Biochemist: Which surface of the target, a VRR-NUC domain containing protein, does this nanobody cover? Here are the sequences.

Target: MKESEVQRKITLQLEKRGWIVVKLIKTTMNGIPDLMALKDGKTVFIEVKTDNGVTSELQKFRHEKLRSQGFAVYVCTSFDEISLFF

Starting nanobody: QVQLQESGGGLEQAGDSLRLSCAASGLTVSVNVMGWFRQAPGKEREFVAYIAGGIGSTYYTNSVKGRFTISRDNAKNTVYLQMNSLKPEDTAVYYCARFEYLSIRDAERNVDYWGQGTQVTVSS

Here is the predicted structure of the unmutated complex.
């Protein structure tokens, strides 16, 4: 399954559960996670990888920077892997 | 840099309760997926529970559901495992962990930081 199809499934499933999901397509920041999920004053970032995909060094740097500012970042290959969090 | 230090293990009787602590440094528990694994003598290390960063959702392996509770204290940067109704089968070394990513196929491979472990022994 392509990353874009996984992202679409995550978006649809989270929206059903009351989350606002924003796909981050063009930003001023390289390595930012693919999706931003918003609900009840909480923001969670979601990085989608292909099966057995390795997070790049730039992505790891961005993930830790987001965490240092108080934002959670989840890395997954499918919605099923994170579904229980939402 | 990242350090996870477990404490609170000990020798207990079946039916007793025990709380494990995992003090973290070099990472912030409130925004990370944190969890517990355990390894019984002669067995492979197995997943016990995790707590999701941000949202705080929890998940438990079936053998501990209803008996164990994972939680966190963000001010102390600490994760807890409250273990109630202990059984001899719970005897194991318990490890604190930070998950780098989530995959349902191999929880242990998703972990990039481990603690040293704390021994829990439950006698009948």
């Amino acid at each position: 399954m392509k990353e874009s199809e996984v992202q679409r499934k995550i978006t649809l499933q989270l929206e059903k559960r009351g989350w606002i999901v924003v796909k981050l397509i063009k930003t001023t920041m390289n390595g930012i996670p693919d999706l931003m999920a918003l609900k009840d004053g909480k923001t969670v970032f979601i990085e989608v990888k292909t099966d057995n995909g390795v997070t790049s060094e730039l992505q790891k740097f961005r993930h830790e920077k987001l965490r240092s500012q108080g934002f959670a970042v989840y890395v997954c290959t499918s919605f099923d892997e994170i579904s229980l969090f939402f | 840099q990242v350090q996870l230090q477990e404490s609170g293990g000990g020798l207990e009787q079946a039916g007793d309760s025990l709380r494990l602590s995992c003090a973290a440094s070099g990472l912030t528990v409130s925004v990370n997926v944190m969890g517990w694994f355990r390894q019984a003598p002669g067995k492979e290390r197995e997943f016990v529970a995790y707590i999701a960063g941000g949202i705080g959702s929890t998940y438990y392996t079936n053998s501990v559901k209803g008996r164990f509770t994972i939680s966190r204290d963000n001010a102390k940067n600490t994760v807890y495992l409250q273990m109630n109704s202990l059984k001899p089968e719970d005897t194991a070394v318990y490890y604190c962990a930070r998950f780098e990513y989530l995959s349902i196929r191999d929880a242990e491979r998703n972990v990039d930081y481990w603690g040293q472990g704390t021994q829990v022994t439950v006698s009948s």

Structural biologist: A largely hydrophobic patch near the C-terminus, including the target's strand residues Y74 and V75 and helical F85, with charged residues around it. Numbering is sequential along each chain, not by an antibody scheme. All structures and outcomes here are computed, not measured. Each candidate is compared with the reference, the best design so far.

Biochemist: Suppose we introduce G to W at position 53 in CDR2 and L to V at position 102 in CDR3. What happens to binding?

Structural biologist: Predicted binding drops sharply, and no reliable complex emerges. Originally, these positions make backbone hydrogen bonds to the target's Y74 and V75. Tryptophan may crowd that close approach, but either substitution could be responsible.

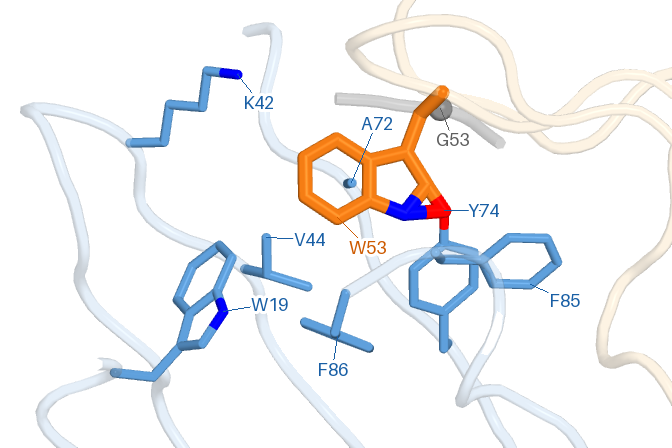
G to W at position 53 near the target's W19, Y74 and F85, with the old side chain gray, the new one orange and target residues blue. Each close-up shows one of several predicted models, with close polar atoms joined by dashes; a bond that most other predictions lack is treated as absent in the text.

Biochemist: Is Y to F at position 101, in CDR3, worth synthesizing for tighter binding?

Structural biologist: Probably not; predicted binding looks unchanged. Phenylalanine keeps the contact with the target's V75 and adds K49 and T77, without evident benefit. Tyrosine stays.

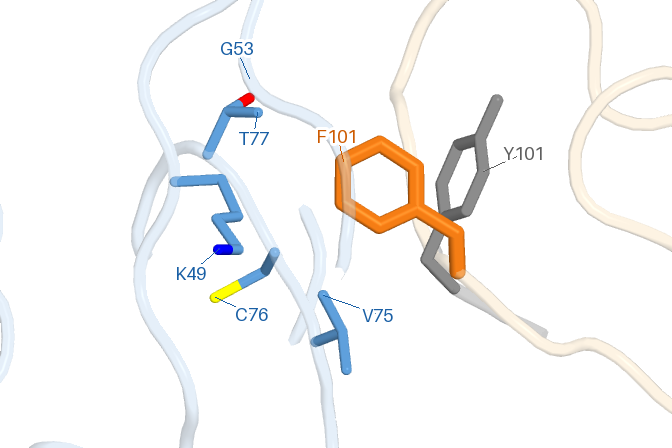
Y to F at position 101, beside the target's K49, V75 and T77.

Biochemist: Could S to G at position 57, in CDR2, give a tighter hold?

Structural biologist: Yes, a tighter hold is predicted. Serine lay against the target's F85 and hydrogen-bonded to its backbone, whereas glycine only grazes it. However, the binder's I55 and G56 gain backbone hydrogen bonds to the target's Y74. Glycine's flexibility may let the loop settle, outweighing some lost contacts. This becomes the reference.

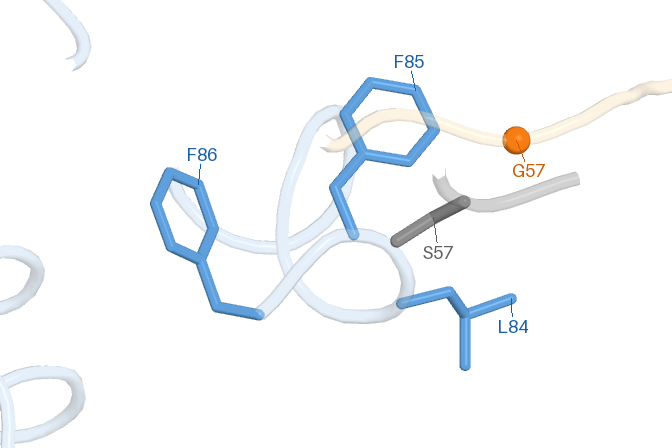
S to G at position 57, near the target's L84, F85 and F86.

Biochemist: Stronger or weaker with A to S at position 52, also in CDR2?

Structural biologist: Much weaker in the prediction, with no trustworthy binding arrangement. Alanine touched the target's F85, and a hydroxyl is probably costly to bury against that ring.

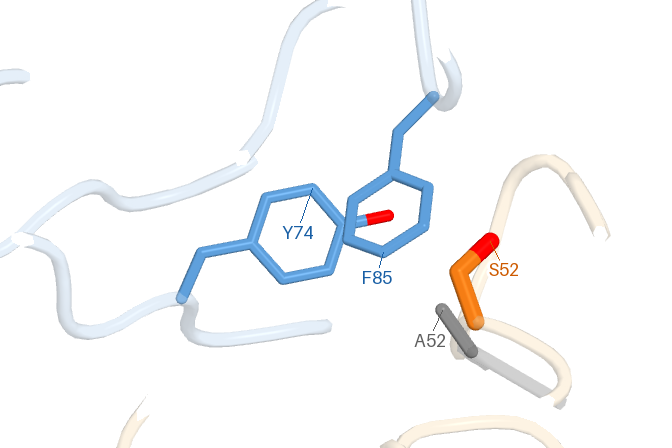
A to S at position 52, by the target's Y74 and F85.

Biochemist: Would Y to F at position 50 with A to I at position 52, both in CDR2, tighten or loosen the grip?

Structural biologist: Tighten it, the model says. Both positions still contact the target's F85, and isoleucine also reaches Y74. The binder's V33 and Y59 pick up those two rings, though G56 loses its hydrogen bond. Fuller hydrophobic packing plausibly helps, but the credit belongs to the pair. Both join the reference.

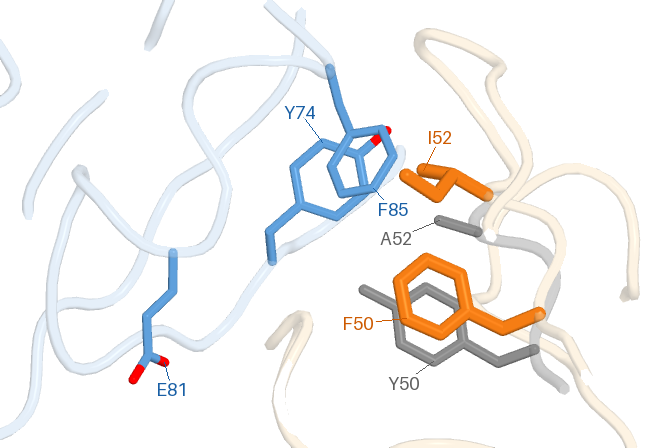
Y to F at position 50 and A to I at position 52, near the target's Y74 and F85.

Biochemist: Claim: on this background, Y to F at position 101 binds better than the reference. Agree or disagree?

Structural biologist: Agree, it is predicted to bind better. Phenylalanine gives up a hydrogen bond to the backbone of the target's G53, keeps V75 and adds T77. The same substitution was neutral earlier, so its value apparently depends on the surrounding design. It is carried forward.

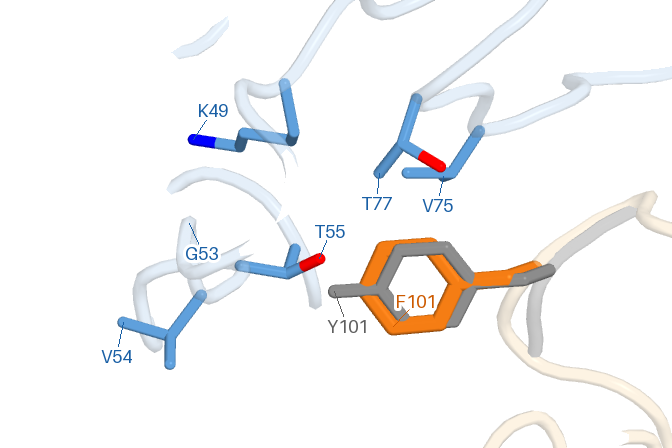
Y to F at position 101, among the target's G53, V75 and T77.

Biochemist: What happens with I to L at position 52 plus E to Y at position 100, in CDR3?

Structural biologist: Predicted binding decreases. Leucine still meets the target's Y74 and F85. Tyrosine preserves glutamate's hydrogen bond to the target's T55 and adds H63 and V75, but the binder's I104 loses the target's E81. Extra contacts don't guarantee a better fit, and neither substitution can be singled out.

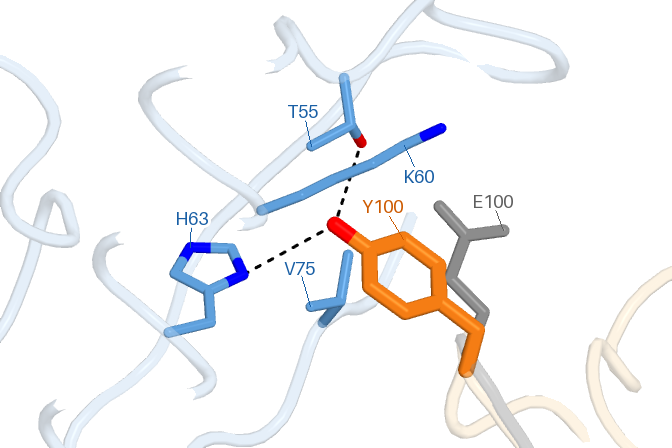
E to Y at position 100, near the target's T55, H63 and V75.

Biochemist: Is L to F at position 102 worth making?

Structural biologist: No, it is predicted to bind far worse. Leucine nestles among the target's Y74, I82 and F86. Phenylalanine retains I82 and the backbone bond to V75, but trades Y74 and F86 for C76 and F85, while the binder's S103 loses its hydrogen bond to the target's E81. The ring seems the wrong shape here.

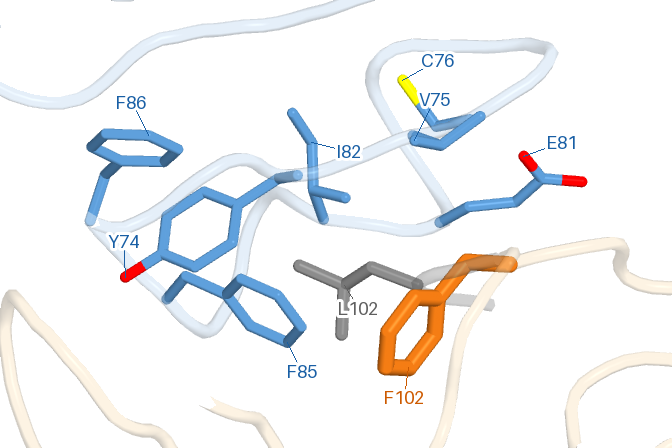
L to F at position 102, among the target's Y74, C76, I82, F85 and F86.

Biochemist: Could E to S at position 100 tighten the hold?

Structural biologist: No, expect a much looser one. Glutamate's hydrogen bond to the target's T55 disappears, and serine merely brushes V75. It is probably too short to bridge the gap.

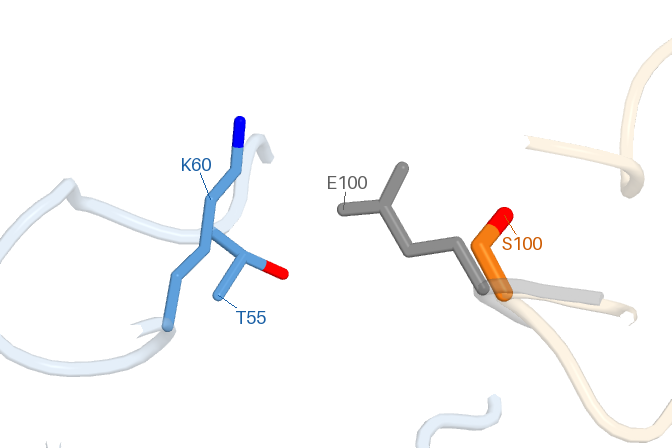
E to S at position 100, near the target's T55 and K60.

Biochemist: Pick the word for Y to M at position 59, in CDR2: stronger or weaker?

Structural biologist: Weaker, as modelled. Both side chains touch the target's F85, so the contacts explain little. A flat ring may support it better than a flexible chain.

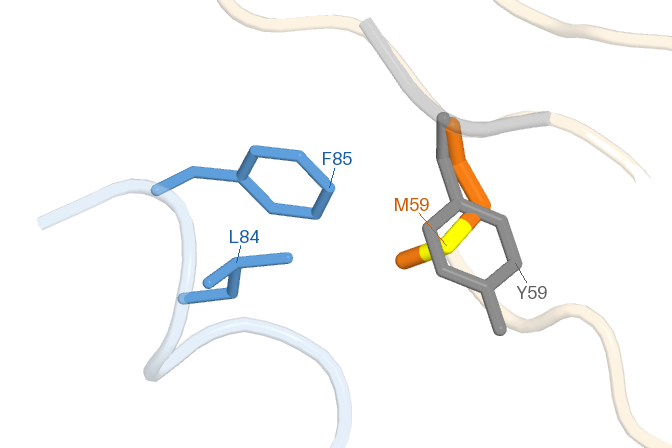
Y to M at position 59, beside the target's L84 and F85.

Biochemist: Would V to T at position 33, in CDR1, with I to P at position 104, in CDR3, tighten or loosen things?

Structural biologist: Loosen them greatly; the prediction finds no convincing complex. Valine contacted the target's Y74, and isoleucine its E81 and F85. Threonine adds polarity and proline constrains the backbone, so either could do harm.

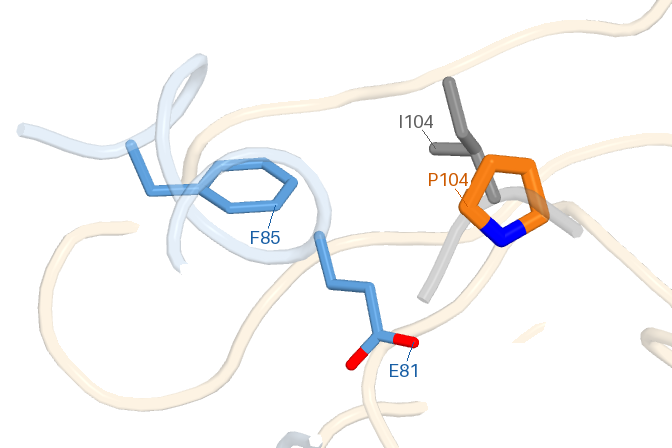
I to P at position 104, by the target's E81 and F85.

Biochemist: Claim: I to V at position 55, in CDR2, with L to D at position 102 beats the reference. Agreed?

Structural biologist: Disagree; predicted binding is far worse, with no dependable placement. Isoleucine spanned the target's W19, V44, Y74, F85 and F86. Valine shortens that reach, while aspartate puts charge in leucine's hydrophobic site. Both are plausible culprits.

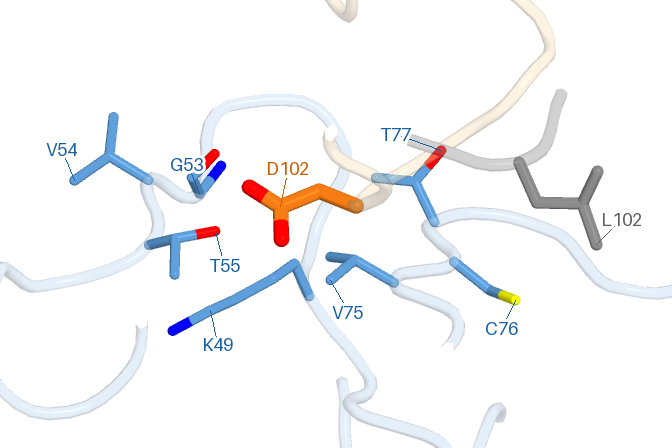
L to D at position 102, laid onto the earlier design's pose, near the target's K49, V75 and T77.

Biochemist: What does R to L at position 105, in CDR3, do to binding?

Structural biologist: It decreases in the model. Arginine lay along the target's E81 and formed a salt bridge with it. Leucine hardly reaches it, and losing the charge pair is the likely cost.

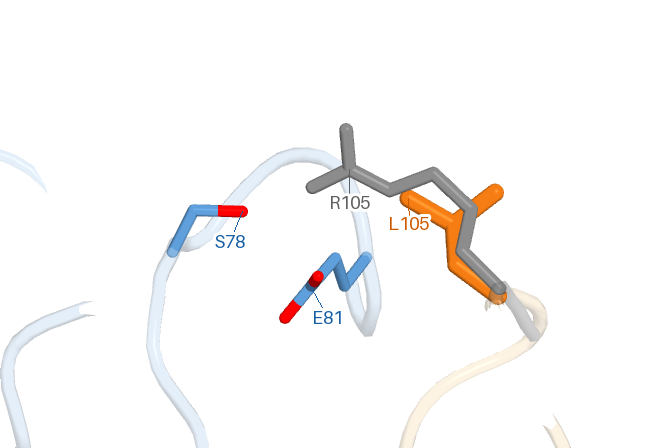
R to L at position 105, near the target's S78 and E81.

Biochemist: Is N to F at position 32, in CDR1, with G to Y at position 57 worth synthesizing?

Structural biologist: No, it is expected to bind far worse, and its position on the target is uncertain. The original residues only skimmed the target's R67 and F85, respectively. Light contact need not mean room for a ring, though the cause is unresolved.

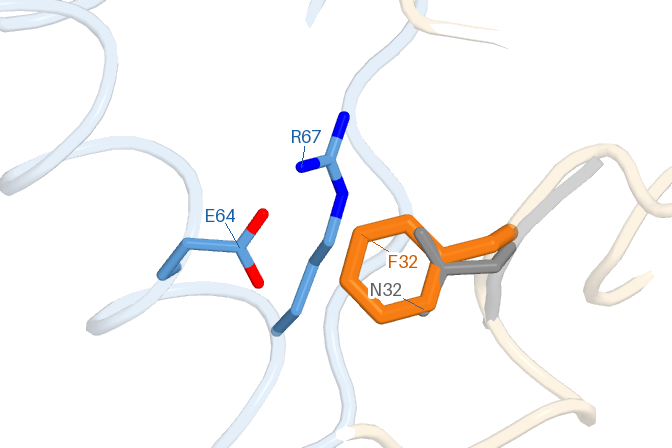
N to F at position 32, laid onto the earlier design's pose, near the target's E64 and R67.

Biochemist: Could I to W at position 55 with S to R at position 103, in CDR3, hold tighter?

Structural biologist: No, the computed hold is much looser. Tryptophan gains the target's K42 and a hydrogen bond to F85's backbone, but loses V44 and Y74, including the backbone bond to Y74. Arginine swaps serine's hydrogen bond with the target's E81 for one to D51's backbone. Losing Y74 may matter, but the effects can't be separated.

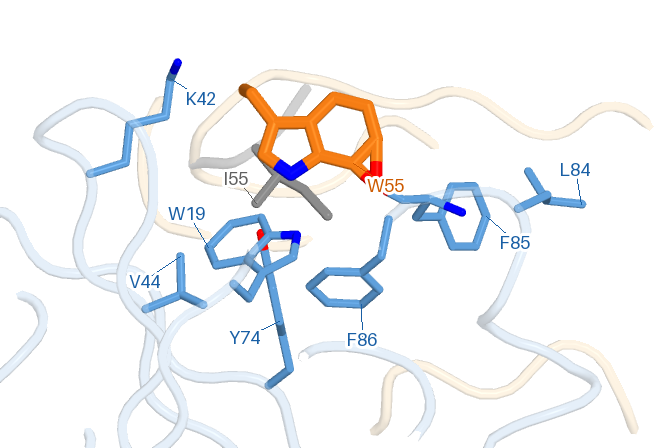
I to W at position 55, among the target's W19, K42, Y74, F85 and F86.

Biochemist: Stronger or weaker for F to L at position 101?

Structural biologist: Weaker, by prediction. Leucine keeps the target's V75 and T77 and adds C76, while the binder's I104 loses the target's E81. A broad ring may seat CDR3 better.

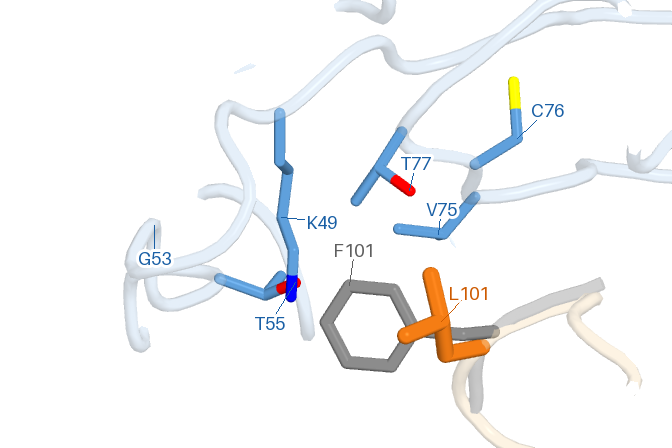
F to L at position 101, beside the target's V75, C76 and T77.

Biochemist: Would I to L at position 104 tighten or loosen the grip?

Structural biologist: Loosen it markedly in the model. Isoleucine rested against the target's E81 and F85; leucine loses F85 and scarcely meets E81. The binder's R105 gains a salt bridge to the target's D51, which doesn't compensate. Where the side chain branches seems to matter.

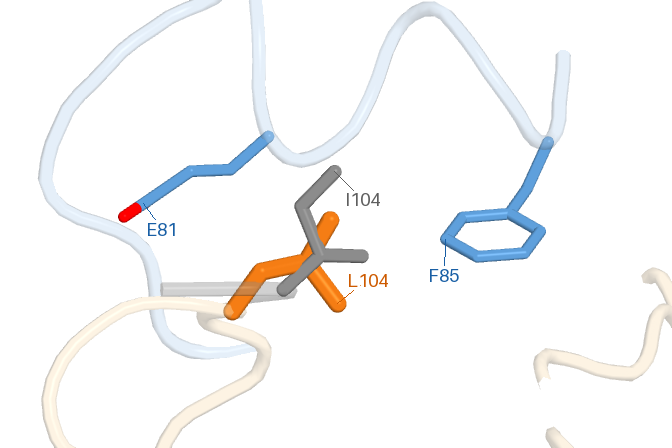
I to L at position 104, by the target's E81 and F85.

Biochemist: Claim: N to V at position 32 with L to I at position 102 is the better binder. Agree?

Structural biologist: Disagree; it is predicted to be far worse, with no credible docking. Isoleucine might fit poorly among the target's Y74, I82 and F86, or asparagine might support CDR1 despite its slight contact with the target's R67. The pair leaves that open.

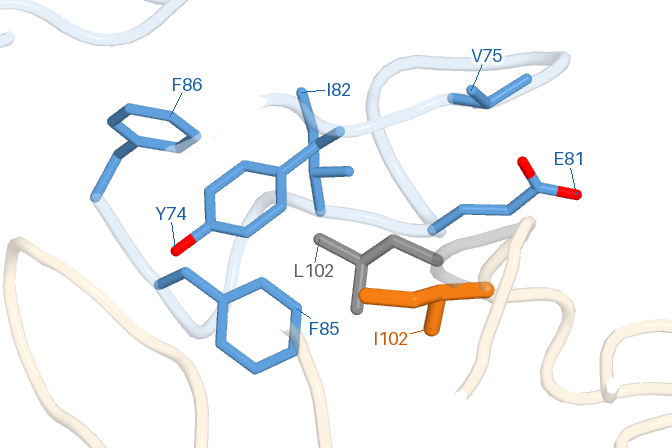
L to I at position 102, near the target's Y74, I82 and F86.

Biochemist: And what happens with I to F at position 52?

Structural biologist: Predicted binding falls steeply, leaving no well-defined complex. Isoleucine fitted against the target's Y74 and F85, where another ring is probably too bulky.

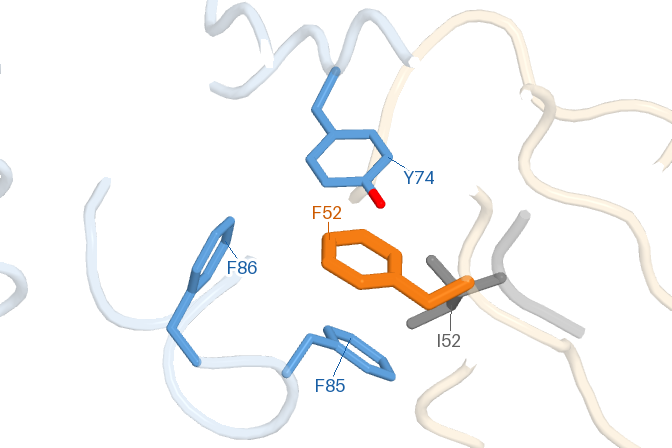
I to F at position 52, by the target's Y74, F85 and F86.

Biochemist: Which design comes out best overall?

Structural biologist: The one with Y to F at positions 50 and 101, A to I at position 52 and S to G at position 57. It is predicted to bind far better than the start, with a confidently modelled interface.

Final nanobody: QVQLQESGGGLEQAGDSLRLSCAASGLTVSVNVMGWFRQAPGKEREFVAFIIGGIGGTYYTNSVKGRFTISRDNAKNTVYLQMNSLKPEDTAVYYCARFEFLSIRDAERNVDYWGQGTQVTVSS

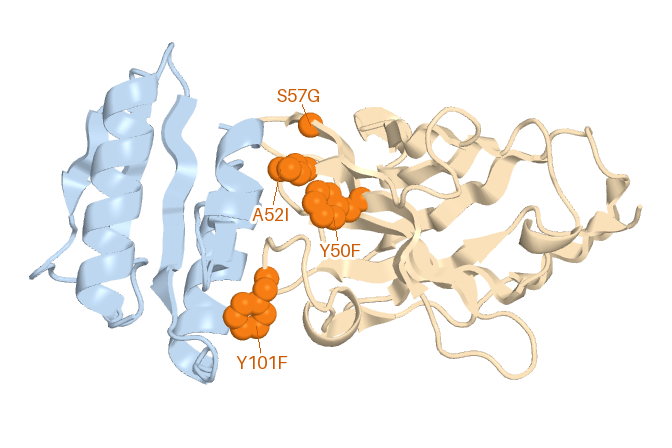
The final complex, target pale blue and binder pale orange, with side chains that differ from the start as orange spheres.

Biochemist: So what does this target want from a binder?

Structural biologist: The predictions favor closely fitted hydrophobic side chains around the target's Y74, F85 and F86: aliphatic V33, I52, I55, L102 and I104 on the binder, flanked by aromatic F50 and Y59. Backbone hydrogen bonds run from the binder's G53 and I55 to the target's Y74, and from L102 to V75. Glycine suits position 57, and phenylalanine suits 101 in this background.

At the rim, they favor keeping polar partners: the binder's E100 for the target's T55, and S103 and R105 for E81. The binder's R98 also pairs with the target's E64, though it is never varied.

They argue against a hydroxyl at binder position 52, rings at 52 or 102, shortening 100 to serine and removing the charge at 105. Even leucine for isoleucine at 104 is costly, so shape appears to count as much as hydrophobicity.